# Designing an antibody against a winged helix-turn-helix protein

A lone tryptophan stands out in the largely helical site explored here. It belongs to the target, a winged helix-turn-helix domain-containing protein from Eubacteriales. The binder is an antibody Fv.

Target: MQWQNEADVLWYGAVCVQLSTQRVFVQGQAVHLAPMEYCLLCYLLQHQGQILSRRELFLQVWGAPAGLKTRTLDAHVHALRKKLALGGRLETVFRVGYRLRLPAEAGAAPAAAPAGSAKP

Starting design: VH: QVQLVQSGAEVKKPGSSVKVSCKASGYTYNNDATNWVRQAPGQGLEYLGIILMVHGVANYNEKFKGRVTITADKSTSTAYMELSSLRSEDTAVYYCARSHRFAVIRSSGGFVWGQGTMVTVSS VL: DVVMTQSPLSLPVTLGQPASISCRSSQSVQYSNGYYYLYWFQQRPGQSPRRLIYQVSNRASGVPDRFSGSGSGTDFTLKISRVEAEDVGVYYCMQQNVFHGTFGQGTKLEIK

Structure prediction before any mutation:
Amino acid sequence: MQWQNEADVLWYGAVCVQLSTQRVFVQGQAVHLAPMEYCLLCYLLQHQGQILSRRELFLQVWGAPAGLKTRTLDAHVHALRKKLALGGRLETVFRVGYRLRLPAEAGAAPAAAPAGSAKP
Amino acid sequence: QVQLVQSGAEVKKPGSSVKVSCKASGYTYNNDATNWVRQAPGQGLEYLGIILMVHGVANYNEKFKGRVTITADKSTSTAYMELSSLRSEDTAVYYCARSHRFAVIRSSGGFVWGQGTMVTVSS
Amino acid sequence: DVVMTQSPLSLPVTLGQPASISCRSSQSVQYSNGYYYLYWFQQRPGQSPRRLIYQVSNRASGVPDRFSGSGSGTDFTLKISRVEAEDVGVYYCMQQNVFHGTFGQGTKLEIK
Repeated sequence: MQWQNEADVLWYGAVCVQLSTQRVFVQGQAVHLAPMEYCLLCYLLQHQGQILSRRELFLQVWGAPAGLKTRTLDAHVHALRKKLALGGRLETVFRVGYRLRLPAEAGAAPAAAPAGSAKP
Repeated sequence: QVQLVQSGAEVKKPGSSVKVSCKASGYTYNNDATNWVRQAPGQGLEYLGIILMVHGVANYNEKFKGRVTITADKSTSTAYMELSSLRSEDTAVYYCARSHRFAVIRSSGGFVWGQGTMVTVSS
Repeated sequence: DVVMTQSPLSLPVTLGQPASISCRSSQSVQYSNGYYYLYWFQQRPGQSPRRLIYQVSNRASGVPDRFSGSGSGTDFTLKISRVEAEDVGVYYCMQQNVFHGTFGQGTKLEIK
């Protein structure tokens, strides 16, 4: 999915993101995200279906190309899974990073075997 | 929609420091970044560094070798740039510019510039 | 750092004629997802710069459609289909693929 238009709203299943106000809803109910949780969600939505390495996520979302202490990303992923009821749709890719699966493939076969280490 | 207002012009002696502020008014976004750029008289634009406003992580042009420090106060939506060990070559207009770190909102796309702050370094 | 090289540095143009400005990077400025952090700015005399183009080819709000951007890899172009008097100024390309950006030298556009 490509961020092509100037739409005010983005959808991901039951998740709705109002870009102009930075508000997020699940099934119409407002959900509070911390600022960096919101930024991580938006980056994941922009790259749906892509495997994003831990290094890429730290660089692009946190501005931290090297040397960052690493549990911050995992905590934010955990928060998004919980707050947005994403479950396995926000997939851990072992030793690499994370992927937000395309909505149509959420019920698809299990993820492929781990590719390698994404340790920062 | 966002407007940036910078602090006023400064006259400084060589060896001293200058701190320029850049305050945003209007709606702000979690992925806002403040860029700092300078322009010496009659010259082109030179990039100094960038800070993510919410997280406070800054990255710098290596040319300035730790002479520049960029900070942010997210509660007031204000960024600061401090340049130390000033030399006459640092005489320039210093600009801030607000951008979005990644293109979530294409139409509002960022890169709104402040009015510039003239810094003159002379003895 | 990525070096951005503009050509020409001085561009005299007759009113109503097209203009083309080249920008070349010393290395690819394409991010792994195909996205380019490549901008064009216009600076009129005595004014702050303004954004013309973002992500290679997208016009910023309020920018006339006579401005267009194109390119990929290391080679990028800003075109003005019909130059008007208000287009006088200096034009800069900028990449921001690394966290801090780098500018080209600038191209001064003047009316003959």

All structures and binding changes here are computed predictions, not laboratory measurements. Numbering is sequential along each chain. Binder residues are marked VH or VL, and unmarked residues are the target's. Each variant is built on the baseline, the best design so far.

## VH H55Y and VH F102A

Q: VH His55 rests against Trp62, and VH Phe102 against Cys39, Tyr43 and Gln60. How would tyrosine and alanine, respectively, change the interaction?

A: They are predicted to weaken it greatly, so the baseline stays. No reliable binding arrangement emerges. Losing the phenyl ring may leave a cavity, but either swap could contribute.

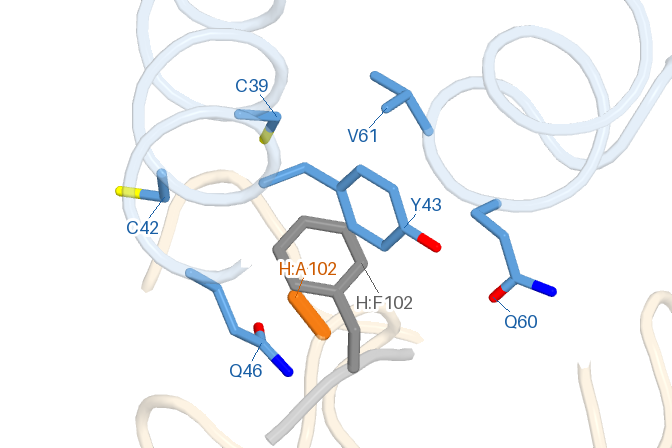
VH F102A, with the old side chain gray, the new one orange, and target residues including Cys39, Tyr43 and Gln60 blue. The close-ups each come from a single predicted structure, whose polar contacts are dashed; the text counts only contacts that most of the models share.

## VH F102V

Q: Is valine alone, replacing the VH Phe102 ring against Cys39, Tyr43 and Gln60, harmful or helpful?

A: Very harmful in the prediction, and it is dropped. The antibody has no dependable placement. Valine is hydrophobic, but probably too short to span this helical surface.

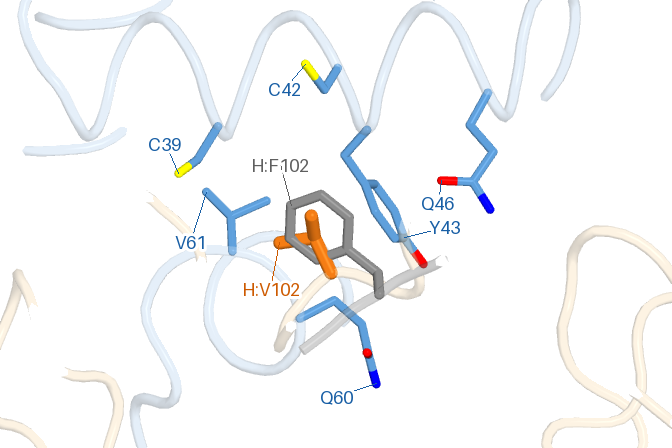
VH F102V beside Cys39, Tyr43 and Gln60.

## VL N33K

Q: VL Asn33, in CDR-L1, touches and hydrogen-bonds to His47. Would a lysine variant be preferred over the baseline?

A: Yes, it is predicted to bind better and becomes the baseline. The lysine lies against Gln50, VL Ser32 takes over bonding to His47, and VL Tyr31 loses its bond to Gln60. The longer side chain may let the loop settle more favorably.

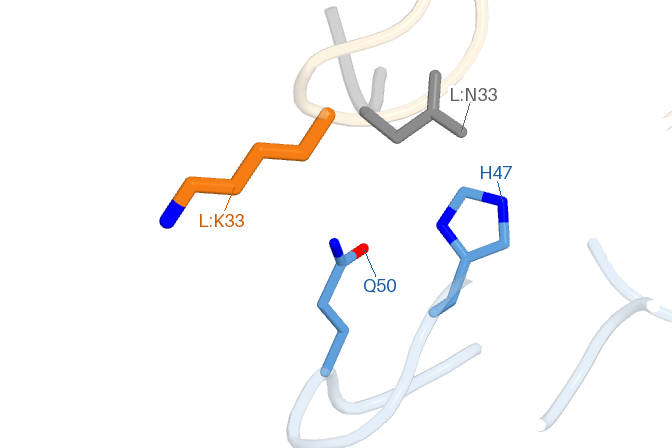
VL N33K with His47 and Gln50.

## VL Y31I and VL S32H

Q: VL Tyr31 now only grazes Gln60, while VL Ser32 bonds to His47. Is binding preserved with isoleucine and histidine there?

A: Preserved and improved, as modelled, and both swaps carry forward. VL His32 nestles against His47, Leu52 and Glu56, hydrogen-bonding to the last, while VL Ile31 brushes Tyr43, Glu56 and Gln60. VH Arg101 and the VL Asn97 backbone gain bonds to Gln60. A ring that both packs and bonds plausibly suits this mixed patch, though neither swap is tested alone.

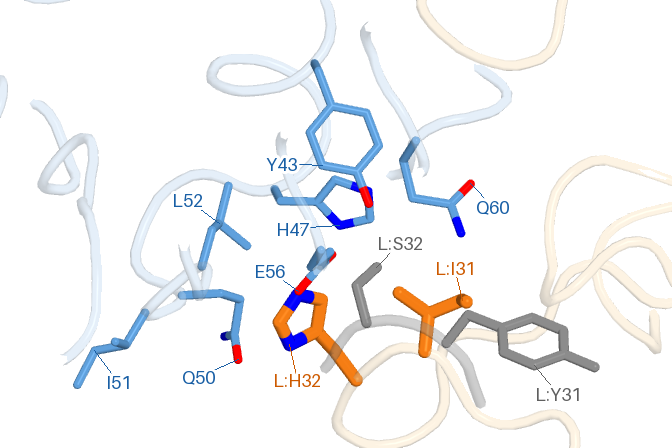
VL Y31I and VL S32H near His47, Leu52, Glu56 and Gln60, with the old binder laid onto the new pose.

## VH R101L

Q: VH Arg101, in CDR-H3, hydrogen-bonds to Gln60. How would leucine change the interaction?

A: It would sharply weaken predicted binding, and the baseline stands. No trustworthy complex emerges, probably because leucine lacks arginine's reach and hydrogen-bond donors.

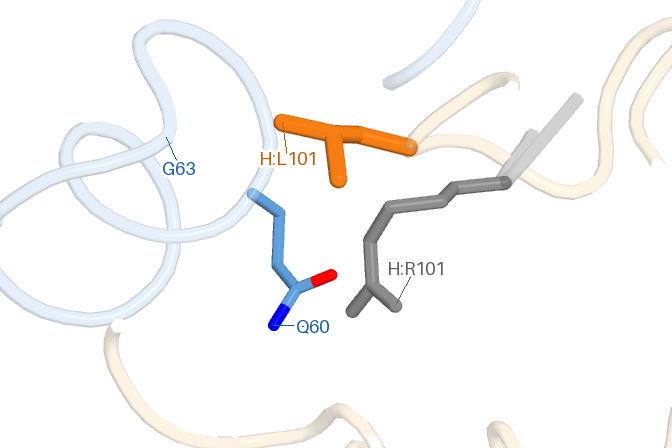
VH R101L with Gln60 and Gly63.

## VH F102S and VL Y54S

Q: VH Phe102 covers Cys39, Cys42 and Tyr43, while framework residue VL Tyr54 has no consistent target contact. Is serine at both harmful or helpful?

A: Severely harmful to computed binding, so neither is kept. The antibody's placement becomes uncertain. The missing VH ring would explain this, as with valine, although the framework swap may add to it.

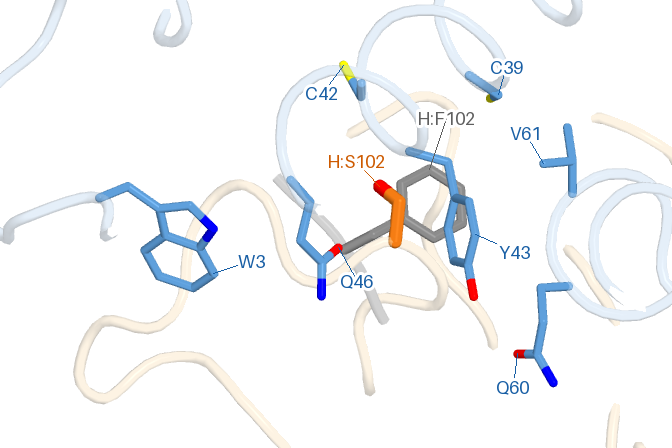
VH F102S beside Cys39, Cys42 and Tyr43.

## VH Y29Q and VH R101L

Q: VH Tyr29 contacts Ser20 and Gln22 and bonds to the Ser20 backbone, while VH Arg101 bonds to Gln60. Would glutamine and leucine be preferred?

A: No, the baseline is expected to bind far better and remains. The variant finds no convincing fit. VH R101L does that by itself, so the glutamine's effect is hidden.

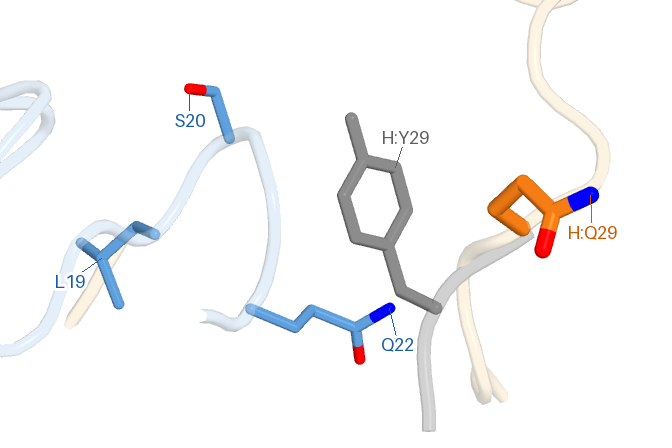
VH Y29Q near Leu19, Ser20 and Gln22, with the variant laid onto the earlier design's pose.

## VL Y37F and VL N58L

Q: VL Tyr37 skims Tyr43, Gln46, His47 and Gln60, while VL Asn58 has no regular target partner. Is binding preserved with phenylalanine and leucine?

A: Yes, predicted binding is essentially preserved, and the baseline stays. The phenylalanine meets Gln60 and the leucine grazes Gln4. The tyrosine hydroxyl seems dispensable in this pairing.

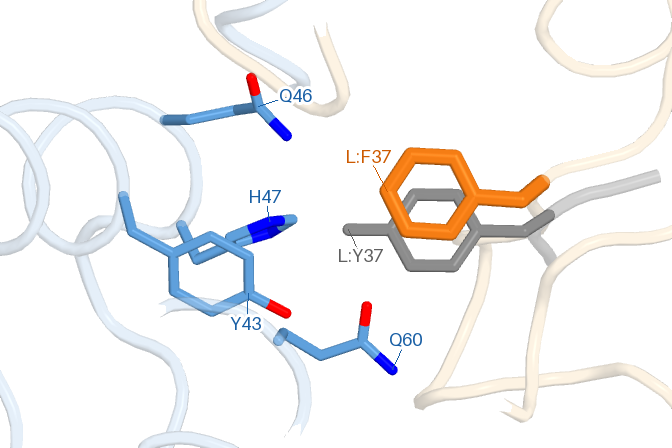
VL Y37F among Tyr43, Gln46, His47 and Gln60.

## VL N58V

Q: VL Asn58, in CDR-L2, makes no lasting target contact. How would valine change the interaction?

A: The prediction suggests it wouldn't, and the swap is set aside. Valine does not engage the target either, which probably explains why.

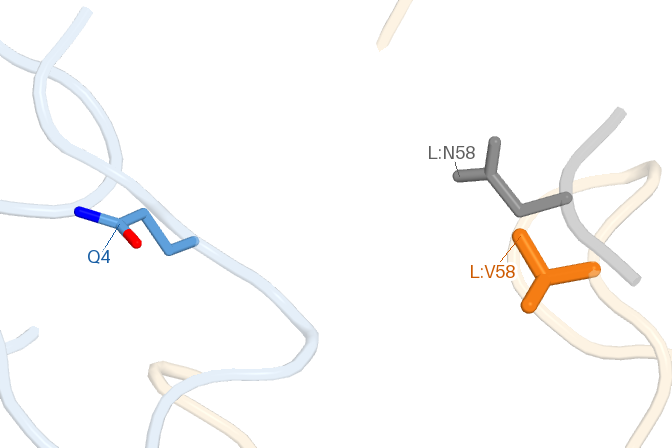
VL N58V with Gln4.

## VH N31T

Q: VH Asn31, in CDR-H1, just reaches Cys39. Is threonine harmful or helpful?

A: Neither; it is computed as roughly neutral and is not kept. Threonine lightly touches Gln22, Tyr38 and Cys39, perhaps too lightly to matter.

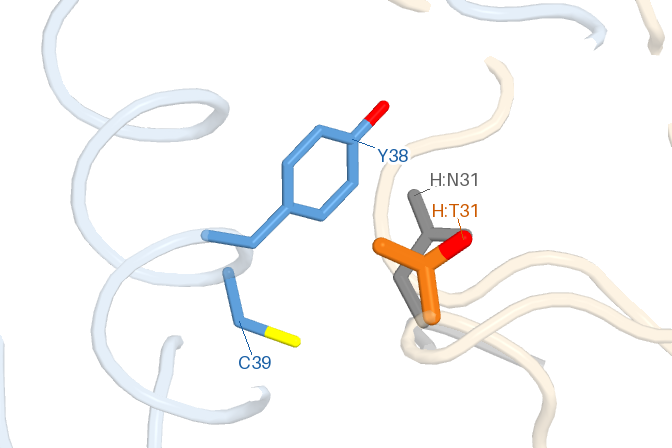
VH N31T beside Tyr38 and Cys39.

## VH N30L and VH R106G

Q: VH Asn30 lies against Gln22, Pro35 and Tyr38, bonding to Gln22 through backbone and side chain. VH Arg106 touches Ala7. Would leucine and glycine be preferred?

A: No; neither design is predicted to bind better, so the baseline holds. Leucine retains the packing and backbone bond, while glycine gives up Ala7. The lost contacts may be minor, or the swaps may offset each other.

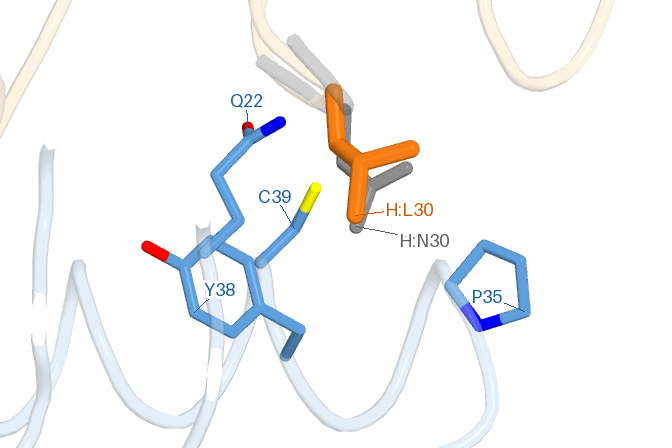
VH N30L with Gln22, Pro35 and Tyr38.

## VH Y29M and VH V54W

Q: VH Tyr29 engages Ser20 and Gln22, and VH Val54, in CDR-H2, sits on Pro35. Is binding preserved with methionine and tryptophan?

A: No, modelled binding is reduced, and both are discarded. Methionine keeps only Gln22, tryptophan still meets Pro35, and VH Tyr27 loses its bond to Gln22 while gaining one to the Ser20 backbone. Either the lost ring or the added bulk could be disturbing CDR-H1.

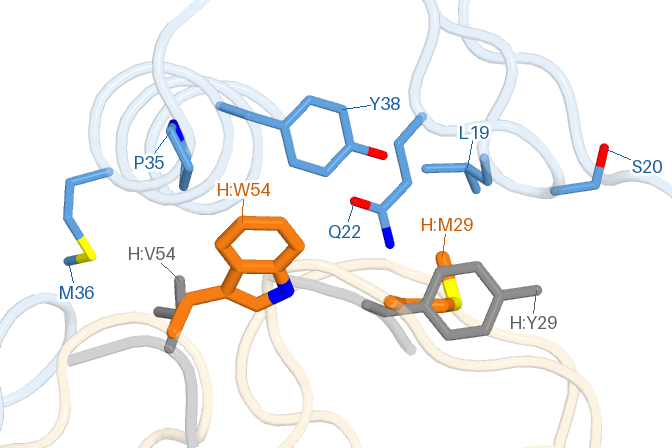
VH Y29M and VH V54W near Ser20, Gln22 and Pro35.

## VH N30L and VL G34R

Q: VH Asn30 contacts Gln22, Pro35 and Tyr38, while VL Gly34, in CDR-L1, has no stable target contact. How would leucine and arginine change the interaction?

A: They are predicted to strengthen it, and both join the baseline. Leucine again keeps the packing and backbone bond, and the arginine finds no steady partner. Elsewhere, VH Val54 gains Cys39 and VH Arg101 bonds to the Gln60 backbone, while VH Tyr27 loses contacts. The swapped residues' own contacts don't explain the gain, and neither can be credited alone.

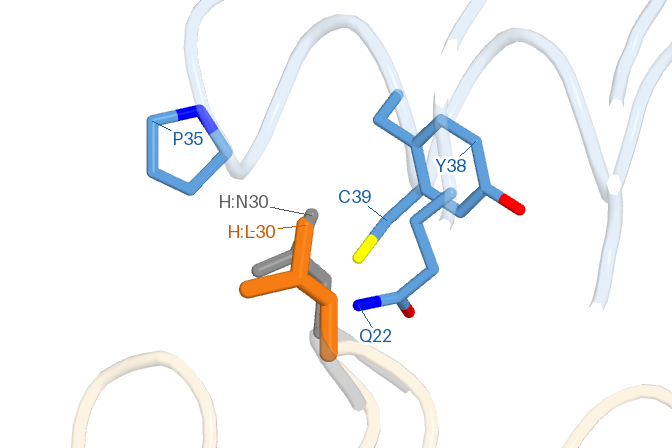
VH N30L beside Gln22, Pro35, Tyr38 and Cys39.

## VH Y29F and VL Y37Q

Q: VH Tyr29 leans on Ser20 and Gln22, and VL Tyr37 grazes Gln46. Are phenylalanine and glutamine harmful or helpful?

A: Harmful to predicted binding, so the baseline stays. Phenylalanine keeps only Gln22, and glutamine has no consistent contact. The antibody shifts, and a salt bridge between VH Arg106 and Asp8 is lost. Either tyrosine may help set the binding orientation.

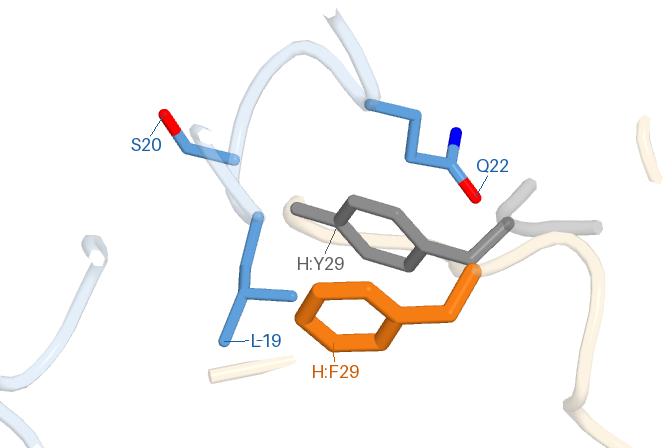
VH Y29F with Leu19, Ser20 and Gln22.

## VH N30L with VL Y31I, S32H, N33K and G34R

These swaps make up the best design, which has a confidently modelled interface and is predicted to bind far better than the start.

Final design: VH: QVQLVQSGAEVKKPGSSVKVSCKASGYTYLNDATNWVRQAPGQGLEYLGIILMVHGVANYNEKFKGRVTITADKSTSTAYMELSSLRSEDTAVYYCARSHRFAVIRSSGGFVWGQGTMVTVSS VL: DVVMTQSPLSLPVTLGQPASISCRSSQSVQIHKRYYYLYWFQQRPGQSPRRLIYQVSNRASGVPDRFSGSGSGTDFTLKISRVEAEDVGVYYCMQQNVFHGTFGQGTKLEIK

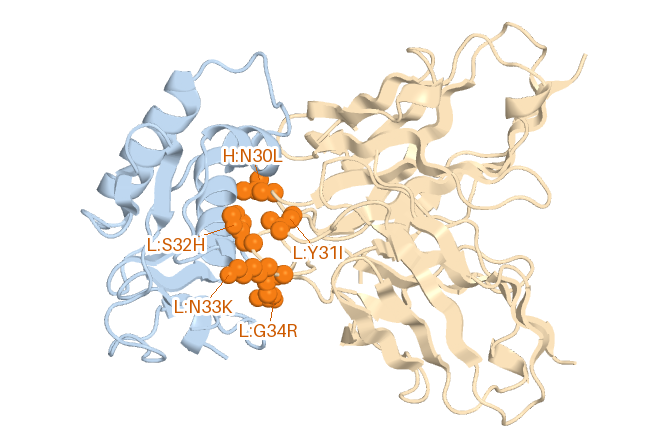
The whole final complex, with the target pale blue, the binder pale orange, and side chains that differ from the start as orange spheres.

## What this target wants

The predictions favor a large aromatic residue at VH 102, covering Cys39, Cys42, Tyr43, Gln60 and Val61. Beside it they favor a long hydrogen-bond donor, arginine, at VH 101, reaching the backbone of Gln60 and Val61.

Around this core, the preferred combination has histidine at VL 32 bonding to Glu56, lysine at VL 33, tyrosine at VH 29 against Ser20 and Gln22, and leucine at VH 30 against Pro35 and Tyr38. VH His55 meets Trp62. Among these surrounding positions, only VL 33 is tested alone. VL 58 and VH 31 tolerate the swaps tried.

Above all, the predictions argue against shrinking VH Phe102 or trading VH Arg101 for a nonpolar side chain like leucine. Replacing VH Tyr29 also looks risky, though that evidence comes entirely from paired swaps.